# Minibinder variants against a cyanobacterial phosphoribosyltransferase

The target is a phosphoribosyltransferase from Cyanobacteriota.

Target sequence: MSNLLPLHDRQDAGQQLAPLVAAEVSLLRFRYPNAQPLVYALPRGGIPVAAPIAQSLRCPLDVLVAKKVTRPDNPELAIGAVTADGQVMRSRHAGMMETRTSLWRSAVQTAQASARIQQDLFSGGMKPNDPRGAIAILVDDGIATGLTMAAAARALQAKHPAAVIICAPVAPSRVVPFLKHWGDRIVLLAAPRSFLSVSRFYVEFPQVETEEALDILKRHHQTLQESGLR

Starting binder sequence: MTEKEKIQALMEAAAHDIAGFVSTVVGKVPFKELQRRLAGMTVREKVLHMRKVLAEHGVSHEVVDNQLNELMEKVEENA

All structures and binding outcomes here are computational predictions, not measurements.

## 1. V26N

V26N, in the binder's first helix, ranks far worse than the starting design, which remains the parent sequence. Binder Val26 only grazes target Asn3, and with asparagine in its place the binder cannot be placed reliably. So light a contact does not explain the drop. Asparagine is a poor helix former and may disturb the binder's own fold.

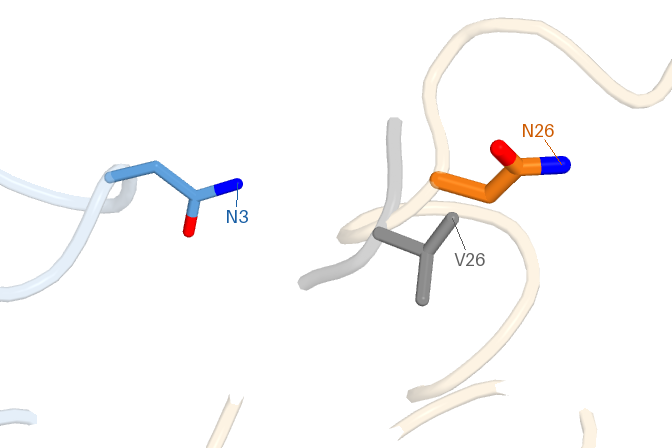
V26N laid onto the parent's pose near target Asn3, with the old side chain in gray, the new one in orange and the target in blue. Here and below, any dashes link polar atoms that lie close in one sampled model; the text counts only contacts that most of the models share.

## 2. L10R

Predicted affinity is higher with L10R, also in helix 1. Binder Leu10 rests against target Arg29 and Phe30, and arginine keeps both contacts while reaching Pro33 too. Its long stem may preserve the nonpolar packing while its charged tip suits the solvent.

Elsewhere, binder His61 gains a hydrogen bond to the backbone of target Leu188. Around target Glu24, binder Gln67 loses its packing and the like-charged binder Glu70 comes close. This variant becomes the parent sequence.

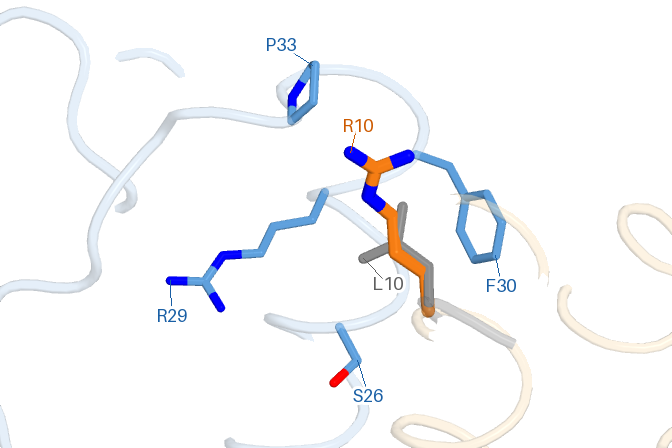
L10R with target Ser26, Arg29, Phe30 and Pro33.

## 3. T24S

The helix 1 edit T24S is predicted to be harmless, ranking about level with the parent sequence. Binder Thr24 lies against target Gln16, which serine, one methyl group smaller, only brushes. That packing therefore seems to contribute little. The edit is not carried forward.

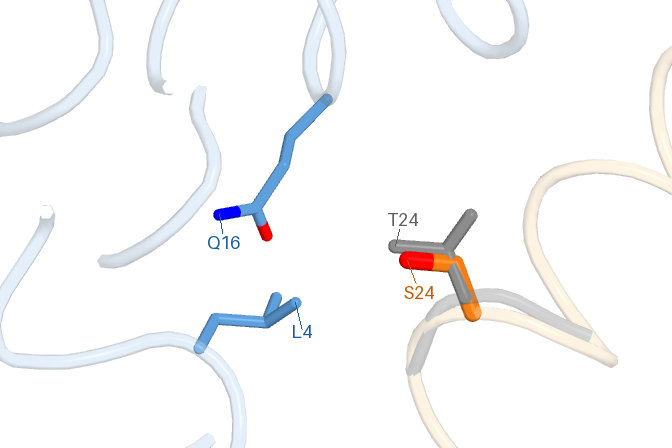
T24S with target Leu4 and Gln16.

## 4. F21L

F21L gives a far poorer predicted binder and is dropped. From helix 1, binder Phe21 contacts a nonpolar patch of target Leu4, Pro19, Leu20 and Leu189. The leucine variant has no dependable binding arrangement, so there are no new contacts to explain the loss. Hydrophobic character alone is apparently not enough at this position.

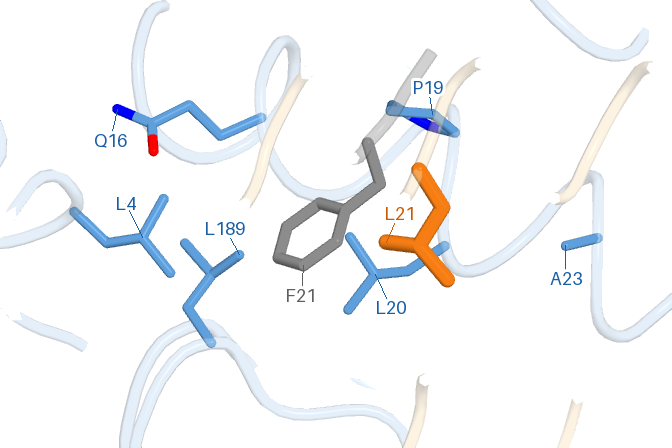
F21L among target Leu4, Gln16, Pro19, Leu20, Ala23 and Leu189.

## 5. I7V

With I7V, near the start of helix 1, predicted affinity is essentially unchanged. Binder Ile7 scarcely reaches target Phe30, whereas valine settles against the ring. Meanwhile, the backbone of binder Val25 loses a hydrogen bond to target Asn3. These changes may offset each other, or both may be minor. The parent sequence keeps Ile7.

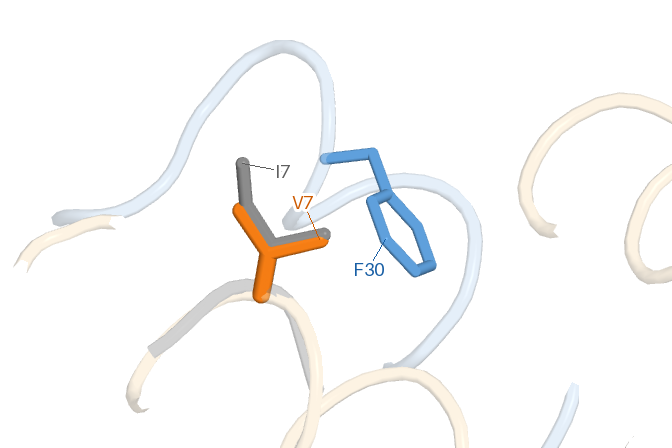
I7V beside target Phe30.

## 6. H61M

The modelled interaction gets far weaker with H61M, in a binder loop. Binder His61 hydrogen-bonds to the backbone of target Leu188 and Leu189, while the methionine variant yields no trustworthy complex. Methionine has neither histidine's ring nitrogens nor its rigid, flat shape, which probably costs the loop an anchor. His61 stays.

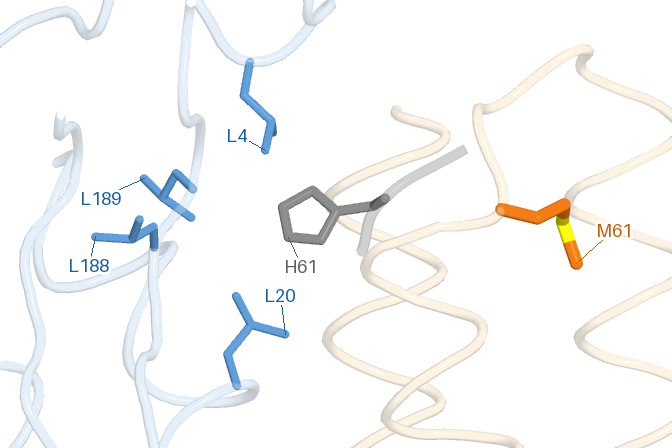
H61M laid onto the parent's pose, with target Leu4, Leu20, Leu188 and Leu189.

## 7. V63D

V63D, in helix 4, is predicted to be very harmful and is not kept. Binder Val63 sits against target Leu20 and Val187. Aspartate still touches Leu20 and adds a hydrogen bond to the backbone of target Leu188, but gives up Val187. Binder Arg10 also leaves target Arg29. The new bond probably cannot repay the cost of stripping water from a charge among nonpolar side chains.

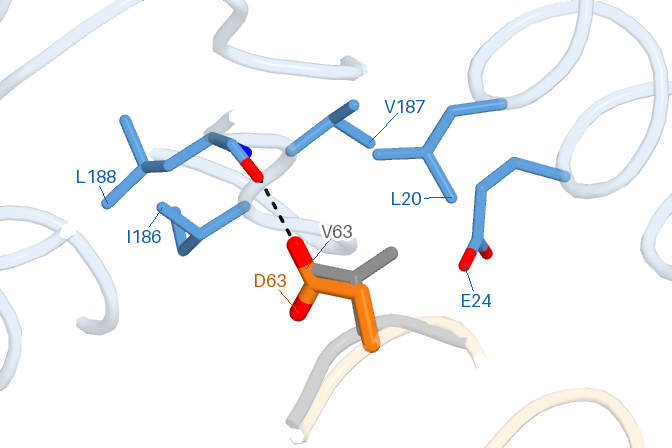
V63D with target Leu20, Glu24, Ile186, Val187 and Leu188.

## 8. R10Y

Predicted affinity is far lower with R10Y. Where binder Arg10 lies along target Arg29, Phe30 and Pro33, tyrosine makes no consistent contact with the target. An aromatic ring might seem a natural partner for Phe30, but this spot appears to suit the more flexible chains of leucine and especially arginine. Arg10 is retained.

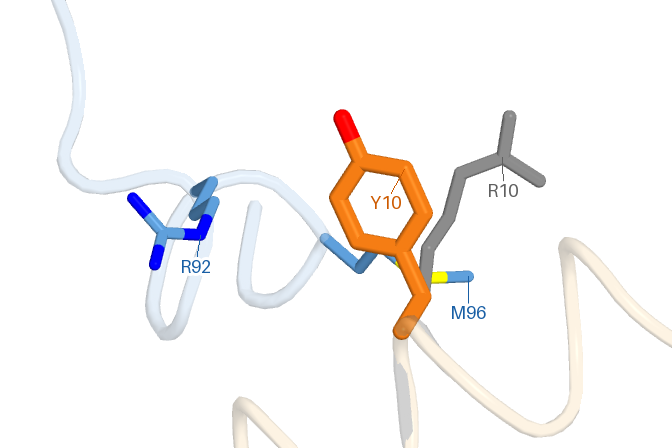
R10Y with the parent binder laid onto the new pose, showing target Arg92 and Met96.

## 9. D17I

D17I, in the middle of helix 1, ranks far worse than the parent sequence and is set aside. Binder Asp17 touches target Ala22 and Ala23 and hydrogen-bonds to target Ser26. Isoleucine keeps the alanines and adds target Pro19, but cannot make that bond.

The losses spread: binder Ala14 leaves target Leu27, binder Thr24 leaves target Gln16, and binder His61 loses its bond to target Leu188. This suggests that the bulkier side chain shifts the binder as a whole, which may matter more than the missing Ser26 bond.

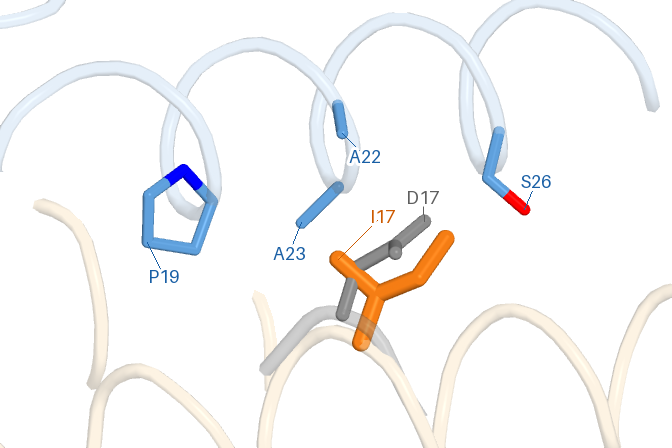
D17I with target Pro19, Ala22, Ala23 and Ser26.

## 10. H61E

The loop variant H61E is a much poorer predicted binder, so the parent sequence stands. Histidine bonds to the backbone of target Leu188 and Leu189, but with glutamate the binder's placement is uncertain. Although polar, a charged glutamate cannot donate a hydrogen bond to a backbone carbonyl, and it probably sits poorly among the target's leucines.

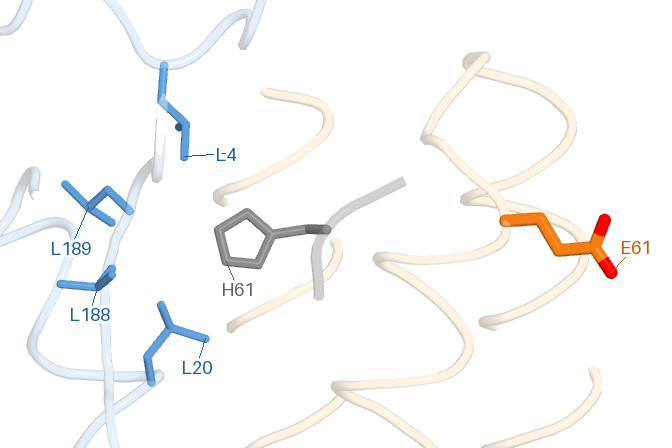
H61E laid onto the parent's pose, with target Leu4, Leu20, Leu188 and Leu189.

## 11. M11L

M11L leaves the modelled interaction about as strong as before. At this helix 1 position, methionine and leucine both lean on target Phe30. The ring seems to accept either medium-sized nonpolar partner, straight or branched. The parent sequence keeps Met11.

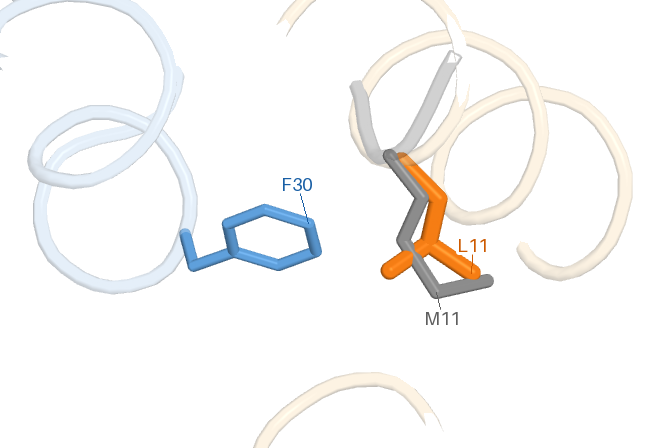
M11L beside target Phe30.

## 12. H61F

H61F ranks worse than the parent sequence and is not adopted. Binder Phe61 trades histidine's hydrogen bonds to the target backbone for nonpolar contact with target Leu20 and Leu189, and binder Gln67 regains its packing against target Glu24. The loss is milder than with methionine or glutamate. A flat ring may thus do part of histidine's job, with the hydrogen bonds supplying the rest.

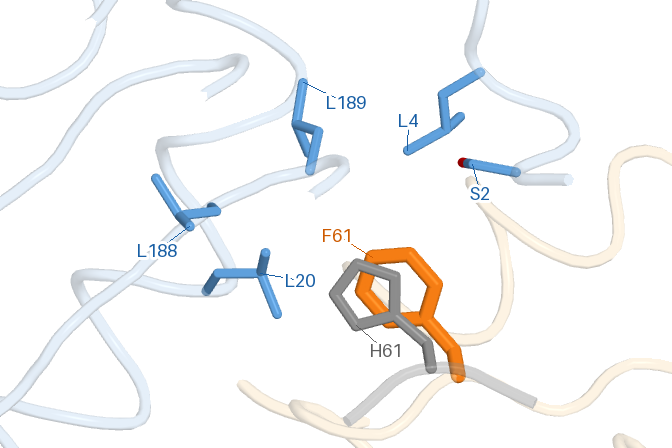
H61F with target Ser2, Leu4, Leu20, Leu188 and Leu189.

## 13. I18Y

With I18Y in helix 1, the modelled interaction gets much weaker. Binder Ile18 makes only glancing contact with target Ala23, and no reliable complex emerges for tyrosine. Losing that contact hardly accounts for the result. The large ring may instead crowd the target helix or the binder's own core. Ile18 stays.

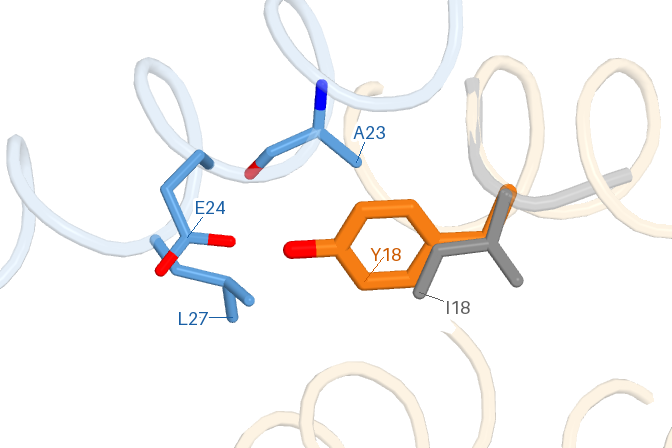
I18Y laid onto the parent's pose, with target Ala23, Glu24 and Leu27.

## 14. L71E

The helix 4 edit L71E is predicted to be severely harmful and is discarded. Binder Leu71 meets target Leu27 in a nonpolar pairing, whereas the glutamate variant finds no well-defined position on the target. A carboxylate is probably a poor partner for that leucine, and it adds negative charge right beside binder Glu70.

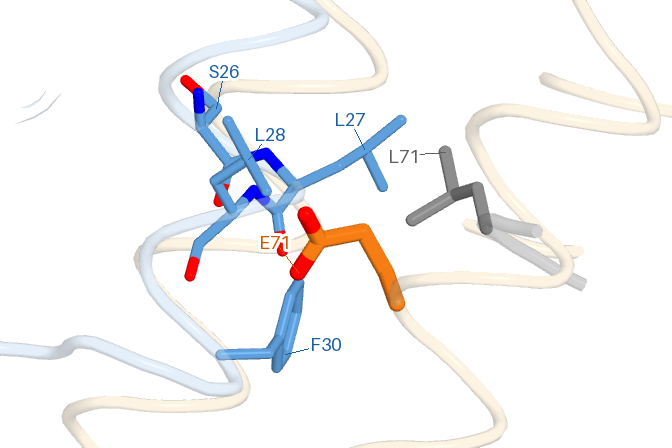
L71E laid onto the parent's pose, with target Ser26, Leu27, Leu28 and Phe30.

## 15. Q67A

Q67A, also in helix 4, has far lower predicted affinity. Binder Gln67 hydrogen-bonds to target Glu24 and to the backbone of target Leu20, and lies against target Leu27. Alanine makes neither bond and only skims Leu27.

Helix 1 contacts rearrange as well. Binder Phe21 exchanges target Leu4 for Ala23, binder Thr24 gains target Leu20, and binder Arg10 and Ala14 lose target Arg29 and Leu27, respectively. Glutamine's reach and amide group probably help set how the binder sits, and the parent sequence keeps it.

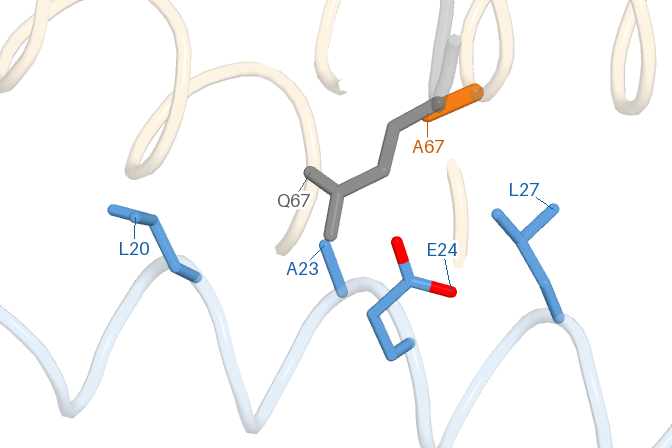
Q67A with target Leu20, Ala23, Glu24 and Leu27.

## 16. F21A

F21A is predicted to be helpful, and this variant becomes the parent sequence. Binder Phe21 spans target Leu4, Pro19, Leu20 and Leu189, while alanine touches only Leu20. However, binder Thr24, Val25 and Val64 now close in on that same leucine. Farther away, binder Arg10 loses target Arg29 and binder Ala14 loses target Leu27.

A plausible reading is that the small, helix-friendly alanine lets both helices gather around target Leu20. Leucine at binder position 21, which ranks far worse than phenylalanine, may be too bulky to allow this and yet unable to match the ring's fit.

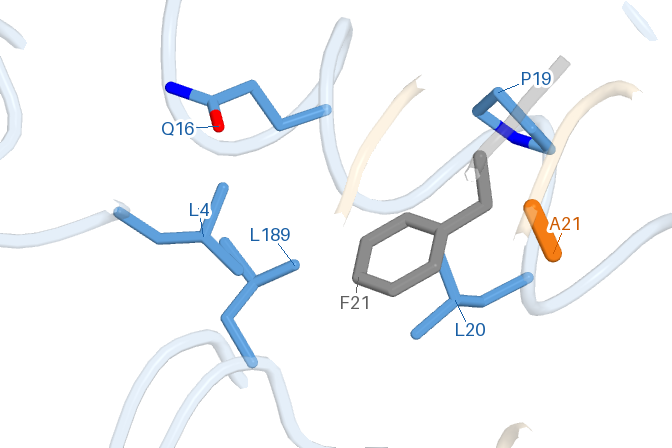
F21A with target Leu4, Gln16, Pro19, Leu20 and Leu189.

## 17. D17V

D17V ranks about the same as the parent sequence and is not carried forward. Valine keeps aspartate's contacts with target Ala22 and Ala23 but loses those with target Ser26. The backbone of binder Ala14 bonds to Ser26 instead, and binder Gln67 gains packing against target Ala23 and Glu24, which may compensate.

Aspartate thus appears replaceable. Valine may fare better than isoleucine because it is smaller, but only this variant also carries F21A, so the two effects cannot be separated.

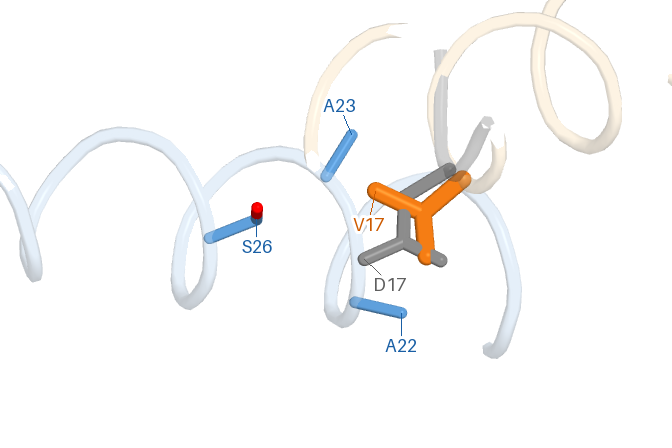
D17V with target Ala22, Ala23 and Ser26.

## The best-ranked design

The best variant overall is L10R+F21A. It ranks far better than the starting design, and its interface is predicted with confidence.

Final binder sequence: MTEKEKIQARMEAAAHDIAGAVSTVVGKVPFKELQRRLAGMTVREKVLHMRKVLAEHGVSHEVVDNQLNELMEKVEENA

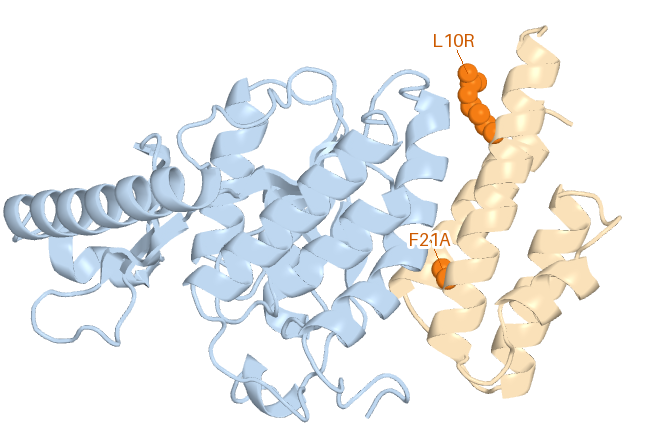
The whole final complex, with the target in pale blue, the binder in pale orange and the side chains changed by L10R+F21A as orange spheres.

## What this target wants from a binder

The predictions favor compact nonpolar packing around target Leu20, supplied by binder Ala21, Thr24 and Val25 in helix 1 and Val63 and Val64 in helix 4. At binder position 21, alanine ranks above phenylalanine and leucine far below it, so fit seems to matter more than size.

They also favor two polar anchors: binder His61, bonding to the backbone of target Leu188 and Leu189, and binder Gln67, bonding to target Glu24 and the Leu20 backbone. Every replacement tried at either ranks worse. Beside target Phe30, arginine is preferred at binder position 10, and methionine or leucine serves at position 11. Binder Glu62 and Glu70 form modelled salt bridges with target Lys180 and Arg185, respectively, though no variant tests their value.

Binder positions 7 and 24 tolerate conservative edits, and position 17 accepts aspartate or valine alongside Ala21. The predictions disfavor acidic residues in place of binder Val63 or Leu71, tyrosine at positions 10 or 18, asparagine at 26 and, at least alongside Phe21, isoleucine at 17.